# An antibody Fv against a yeast Arf-GAP domain

The surface this Fv covers is mostly helical, with hydrophobic side chains lying among charged and polar ones. It belongs to the Arf-GAP domain of ADP-ribosylation factor GTPase-activating protein effector protein 2 from Saccharomyces cerevisiae. Every structure and change in binding described here is a computational prediction, not an experimental observation.

Target sequence: KKALSALLRDPGNSHCADCKAQLHPRWASWSLGVFICIKCAGIHRSLGTHISKVKSVDLDTWKEEHLVKLIQFKNNLRANSYYEATLADELKQRKITDTSSLQNFIKNKYEYKKWIGDLSSIE

Starting Fv: VH: EVQLVESGGGLVQPGGSLRLSCAASGFDFDIFDMNWVRQAPGKGLEWVGQIRNKFLNYTTHYAESVKGRFTISRDDSKNSLYLQMNSLKTEDTAVYYCARGYTFEGIIISYWGQGTTVTVSS VL: DIVMTQTPLSLSVTPGQPASISCKSSQSLLNEYGIDQLNWVLQKPGQSPQRLIYEGDERASGVPDRFSGSGSGTDFTLKISRVEAEDVGVYYCMQGLEGATFGQGTKLEIK

Folding the sequences together gives this model.
């Protein structure tokens, strides 16, 4: 509980990992190690638990296995240096508001791993 | 259920070598840091060392008392942790515990195995 | 090296009475997030160690609420509000900030 609060105070977690909106996300994909908004959490659930396992920071019970990837990445910016390593720089911070575009982006990012780098790419 | 089972303990002469194993089950082994902690007869707990998870490139850290003589390794495909002990001394006699943890700007140890006994004696 | 000093080293308590164990570190245990890297561990007779408290005051899962941790920085206390027979064992504090270092242990007995 202290760990989640500490991580969420990190400025790199002020934006949703996926839609990039500055909404201070209160959901997470604990299997992927990213903080996401409720809308993106819904899209993650549609991908299936073999791709992404989500929890609410506020409503769910958290165990160590749910925390370790979030801790290792520290923030969404560092996580995205891995998941969006080859994504064009102009797109890495662009907000995505269109639901269909967001669904495609999230599917490409995590299911197809279109932009993923190596673990060494984490800055 | 998290389970950690150590094996490989026994009697060895000073200067000898011994390799301990720890079989892990009930959790995703490759995302956790693993530790060895020992306890000499009638004494308190002494941390031996740590190996970080795959995400942190399996880096290792050791207590000064064992540095250069002990090597920690892991095989994530077998959910196993190892401790290679060389140049053993009588003061290395202890129960050796395998322990699961993680690091959050500091080491946290959350689960412990049952221990395996190493006796270093002439 | 961080030195961990526990007092007392031995404690004999009547069942139902409170107990208190002090742990002092030679350096502050606050990490970069402002969280104390101090743990309390219990080893019951004939058993392996088990975690009681982490981050100074957080109870581990399954630990009764009669156990509480307090303090910050260099001075920490473990309290048991009402000691029960099952609480017998040796209590260790452990710093996790630079490697790991255990205190000497406090043996709790029922008198």

Numbering runs sequentially along each chain, without an antibody scheme. Binder residues carry VH or VL, and unprefixed residues are the target's. Each mutant is made from the best design so far, the current lead.

## VH CDR1 and CDR2 around V68 and Q72

Benchmarked against the starting Fv, the mutant combining VH F32Y, VH N53D and VH F55V ranks about equally for predicted binding. VH F32 lies against E64, E65 and V68, whereas the tyrosine keeps only V68. The small VH V55 holds F73 but gives up Q72 and L119. Meanwhile VH D53 settles against Q72, which also gains hydrogen bonds from VH D33 and VH R52, so gains may offset losses. The swaps are not kept.

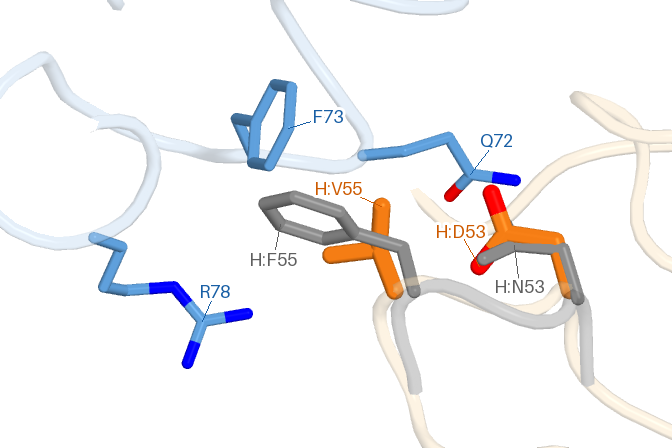
VH F55V and VH N53D near Q72, F73 and R78, with the old binder laid onto the new pose, old side chains in gray, new ones in orange and target residues in blue. Each close-up shows one of several predicted models, with close polar atoms joined by dashes; the discussion ignores those that don't recur across predictions.

Next to the current lead, VH F32Y alone is predicted to bind about equally well. Again the ring keeps V68 and leaves E64 and E65. E64 loses its salt bridge to VH R100 but picks up a hydrogen bond from VH Y102. Either ring seems adequate for covering V68, and the lead stays.

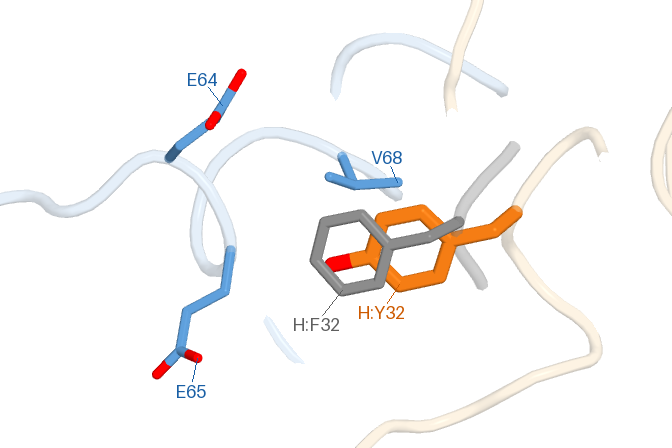
VH F32Y beside E64, E65 and V68.

## VH CDR3, VL CDR1 and the L119 edge

With VH E105L, VH S110D and VL Y33F together, interaction with the target is expected to be strongly disfavoured. In the lead, VH E105 pairs with K74, VH S110 hydrogen-bonds to E64 and VL Y33 rests on A6. The mutant cannot be placed reliably on the target, so its contacts are unknown. An aspartate near E64 could be repulsive, but no single swap can be blamed, and all are dropped.

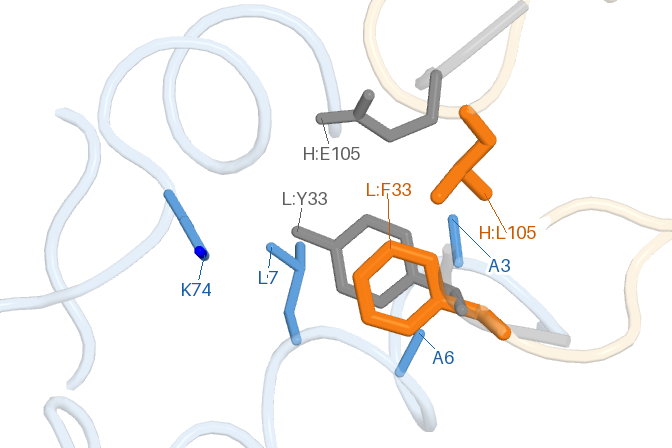
VL Y33F and VH E105L with A3, A6, L7 and K74.

Built from the current lead, VH K54W is the weaker predicted binder. The lysine only grazes L119, while the tryptophan packs against it. However, VH F55 loses L119 and VH F32 loses E64. The bulky indole may simply displace its neighbour, and the lysine stays.

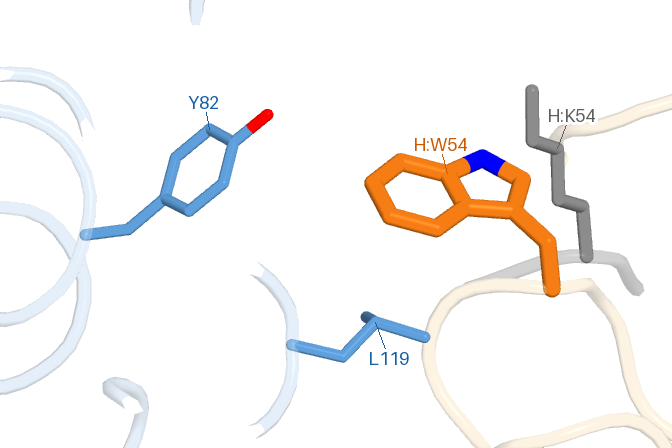
VH K54W beside Y82 and L119.

When VL I35Q is introduced into the current lead, predicted binding declines sharply. The isoleucine lies against K2, presumably along the lysine's hydrocarbon stem, whereas glutamine hardly reaches K2 or A3. Farther off, VH I31 loses its backbone hydrogen bond with Q72, and VH F32 leaves E64 and E65. This small nonpolar contact may help seat the whole Fv, and the isoleucine is retained.

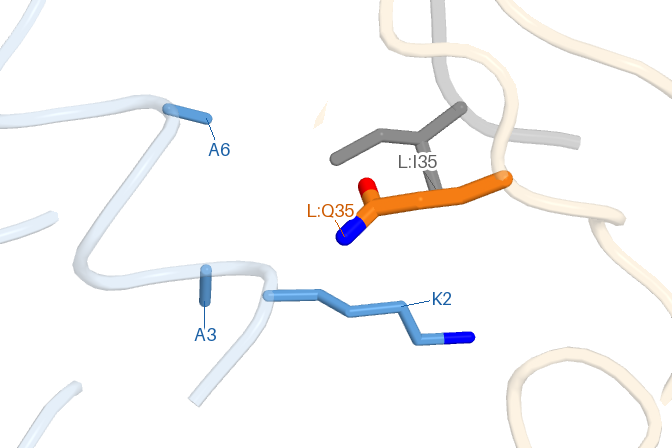
VL I35Q beside K2, A3 and A6.

## The VH loops facing Q72 and R78

Benchmarked against the current lead, VH L56D ranks higher for predicted binding. The leucine has no stable partner, but the aspartate forms a salt bridge with R78. VH F55 adds a backbone hydrogen bond to that arginine and VH D33 bonds to Q72, although VH F32 and VH F55 shed some packing. Replacing an idle hydrophobe with a complementary charge plausibly explains the gain. This mutant becomes the lead.

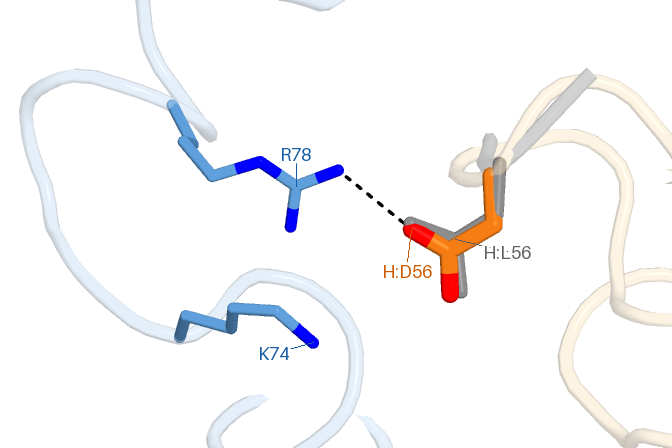
VH L56D near K74 and R78, with the old binder laid onto the new pose.

Next to this lead, the mutant with VH F32Y, VH N53S and VL A60S is predicted to bind slightly better. The swapped positions behave much as before: VH 32 covers V68, VH 53 skims Q72 and VL 60 has no lasting contact. Elsewhere, VH F55 regains Q72 and VL Y33 makes a backbone hydrogen bond with R9, while the VH D56 salt bridge disappears. The small gain cannot be assigned to one swap, and all three are carried forward.

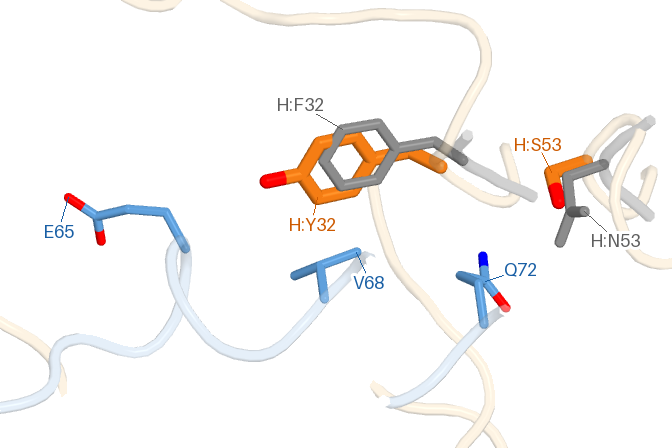
VH F32Y and VH N53S with E65, V68 and Q72.

With VH S53D, VH T103F and VH S110D, interaction is expected to be essentially unaffected. VH 53 and VH 103 go from brushing Q72 to hydrogen-bonding with it, the latter through backbone, and salt bridges to R78 and K74 return. But VH D110 puts a negative charge close to E64, which the serine only skirted. Repulsion may cancel the new bonds, and the lead is unchanged.

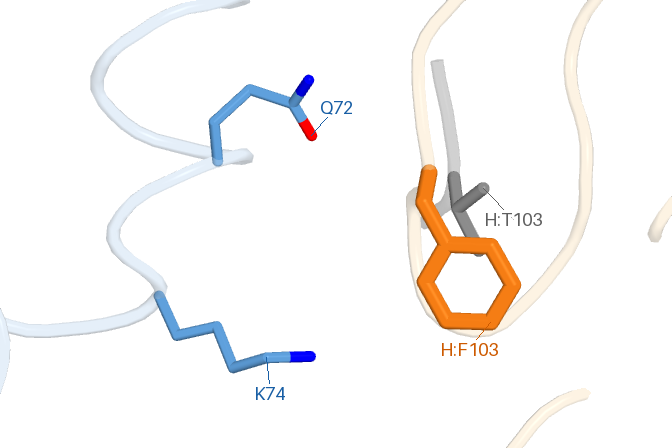
VH T103F beside Q72 and K74.

## The rim of the interface

Built from the current lead, the mutant carrying VH Y58R, VH I108S and VL E32G is computed to be neither stronger nor weaker. VH 58 and VL 32 make no persistent contact before or after, and VH 108 remains at the fringe of E64. These side chains probably contribute little, and the swaps are left behind.

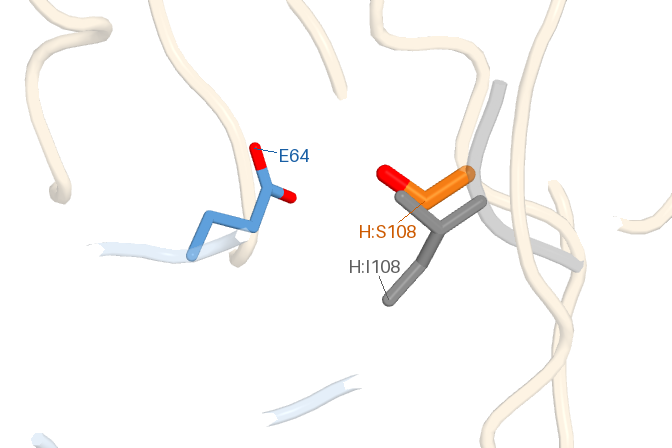
VH I108S near E64.

When VL G34D is introduced, predicted binding holds steady. Neither glycine nor aspartate engages the target consistently. Other VL residues pick up K1, while the bond to R9 is lost. Added negative charge without a partner seems to offer little, and the glycine stays.

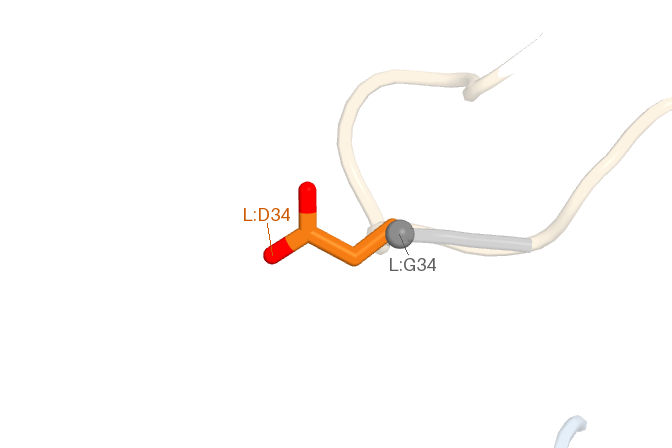
VL G34D, with no target residue close enough to be drawn.

## The tips of VH CDR2 and CDR3

Benchmarked against the current lead, VH F55P ranks about equally for predicted binding. The phenylalanine spreads across K69, Q72, F73, L119 and I122. Proline keeps only L119 of these but makes a backbone hydrogen bond with R78, and VH K54 finds a salt bridge with D118. The loop appears able to trade packing for polar contacts, so a large footprint need not make a residue indispensable. The lead keeps phenylalanine.

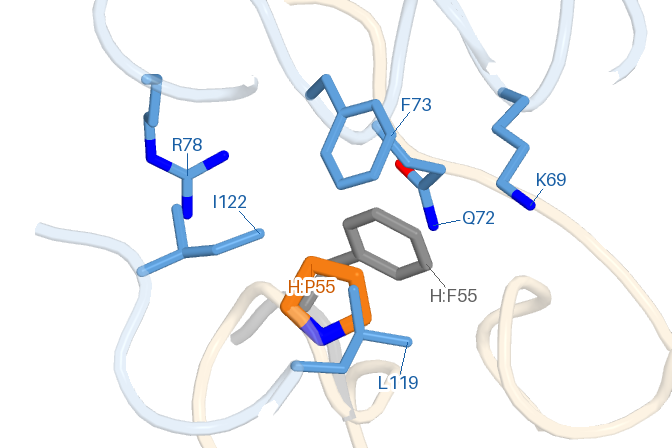
VH F55P among K69, Q72, F73, R78, L119 and I122.

Next to the current lead, VH F104S is predicted to bind far worse. The ring sits on A3, L7 and I71, a hydrophobic patch joining two helical segments. Serine scarcely reaches I71 and loses the others, probably being too short and polar to cover the patch. The swap is discarded.

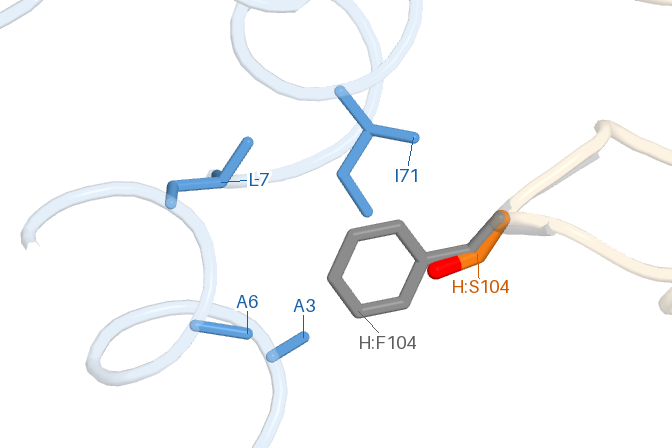
VH F104S against A3, A6, L7 and I71.

With VH E105G, interaction with the target is expected to be favoured. Although the glutamate pairs with K74 in the starting Fv, it has no steady partner in the current lead, and neither does glycine. The contacts do not explain the gain, though a more flexible backbone might help seat VH F104 next door. This mutant takes over as lead.

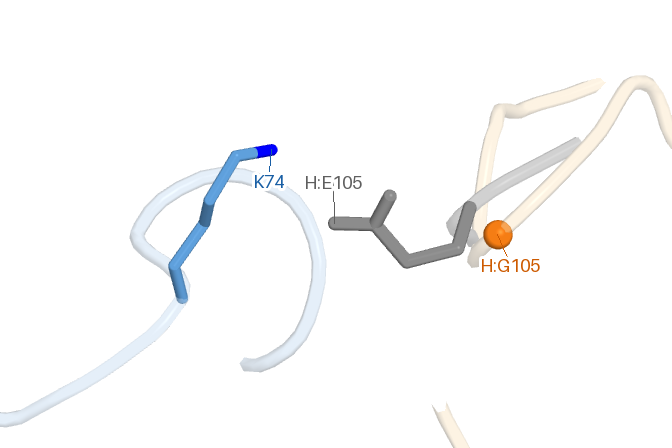
VH E105G near K74.

Built from that lead, VH F104K is the slightly weaker predicted binder. Lysine keeps L7 and I71 but loses A3 and A6, while VH F55 and VH D56 renew their bonds to R78. Its long aliphatic stem may partly replace the ring in a way serine cannot, though the two swaps are made in different leads. Phenylalanine stays.

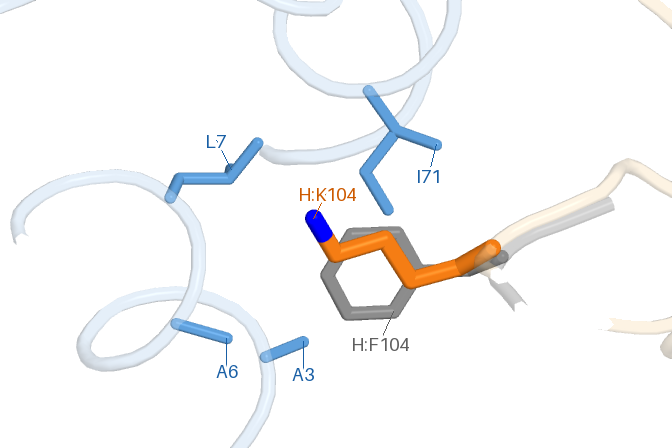
VH F104K against A3, A6, L7 and I71.

When VH S53N is introduced, restoring the starting residue, predicted binding declines slightly. Both residues hydrogen-bond to Q72 here, but with asparagine VH D33 loses its own bond to Q72 and VH F55 leaves K69. The smaller serine may leave its neighbours more room, and it is retained.

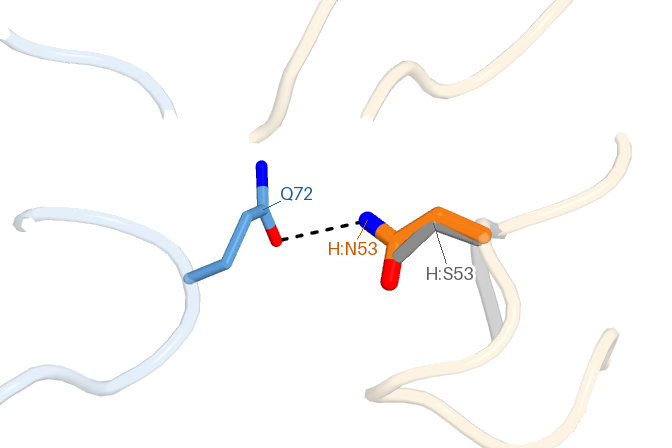
VH S53N beside Q72.

## The interface as a whole

The best design carries VH F32Y, VH N53S, VH L56D, VH E105G and VL A60S, and ranks far above the start for predicted binding, with a confidently modelled interface.

Final Fv: VH: EVQLVESGGGLVQPGGSLRLSCAASGFDFDIYDMNWVRQAPGKGLEWVGQIRSKFDNYTTHYAESVKGRFTISRDDSKNSLYLQMNSLKTEDTAVYYCARGYTFGGIIISYWGQGTTVTVSS VL: DIVMTQTPLSLSVTPGQPASISCKSSQSLLNEYGIDQLNWVLQKPGQSPQRLIYEGDERSSGVPDRFSGSGSGTDFTLKISRVEAEDVGVYYCMQGLEGATFGQGTKLEIK

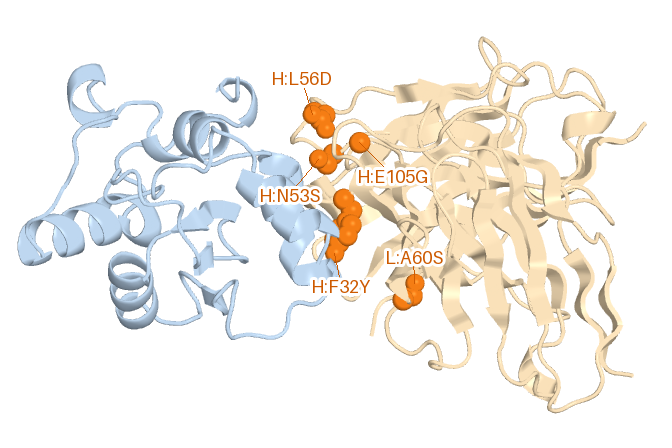
The whole final complex, with the target in pale blue, the binder in pale orange and side chains that differ from the start as orange spheres.

The predictions most clearly favour a large hydrophobic side chain at VH 104, over A3, A6, L7 and I71, and a nonpolar one at VL 35, against K2. Either phenylalanine or tyrosine at VH 32 covers V68. VH Y102 on E64, V68 and I71, and the salt bridges from VL R51 to E64 and VL D57 to K2, also support the modelled interface, though no swap tests them.

Around this core, the predictions favour glycine at VH 105, serine slightly over asparagine at VH 53, and aspartate at VH 56, even though its bridge to R78 comes and goes and is absent from the final model. VH 55 and the rim are more forgiving. The choices to avoid are a short polar residue at VH 104, glutamine at VL 35, tryptophan at VH 54 and, less certainly, an acid at VH 110 facing E64.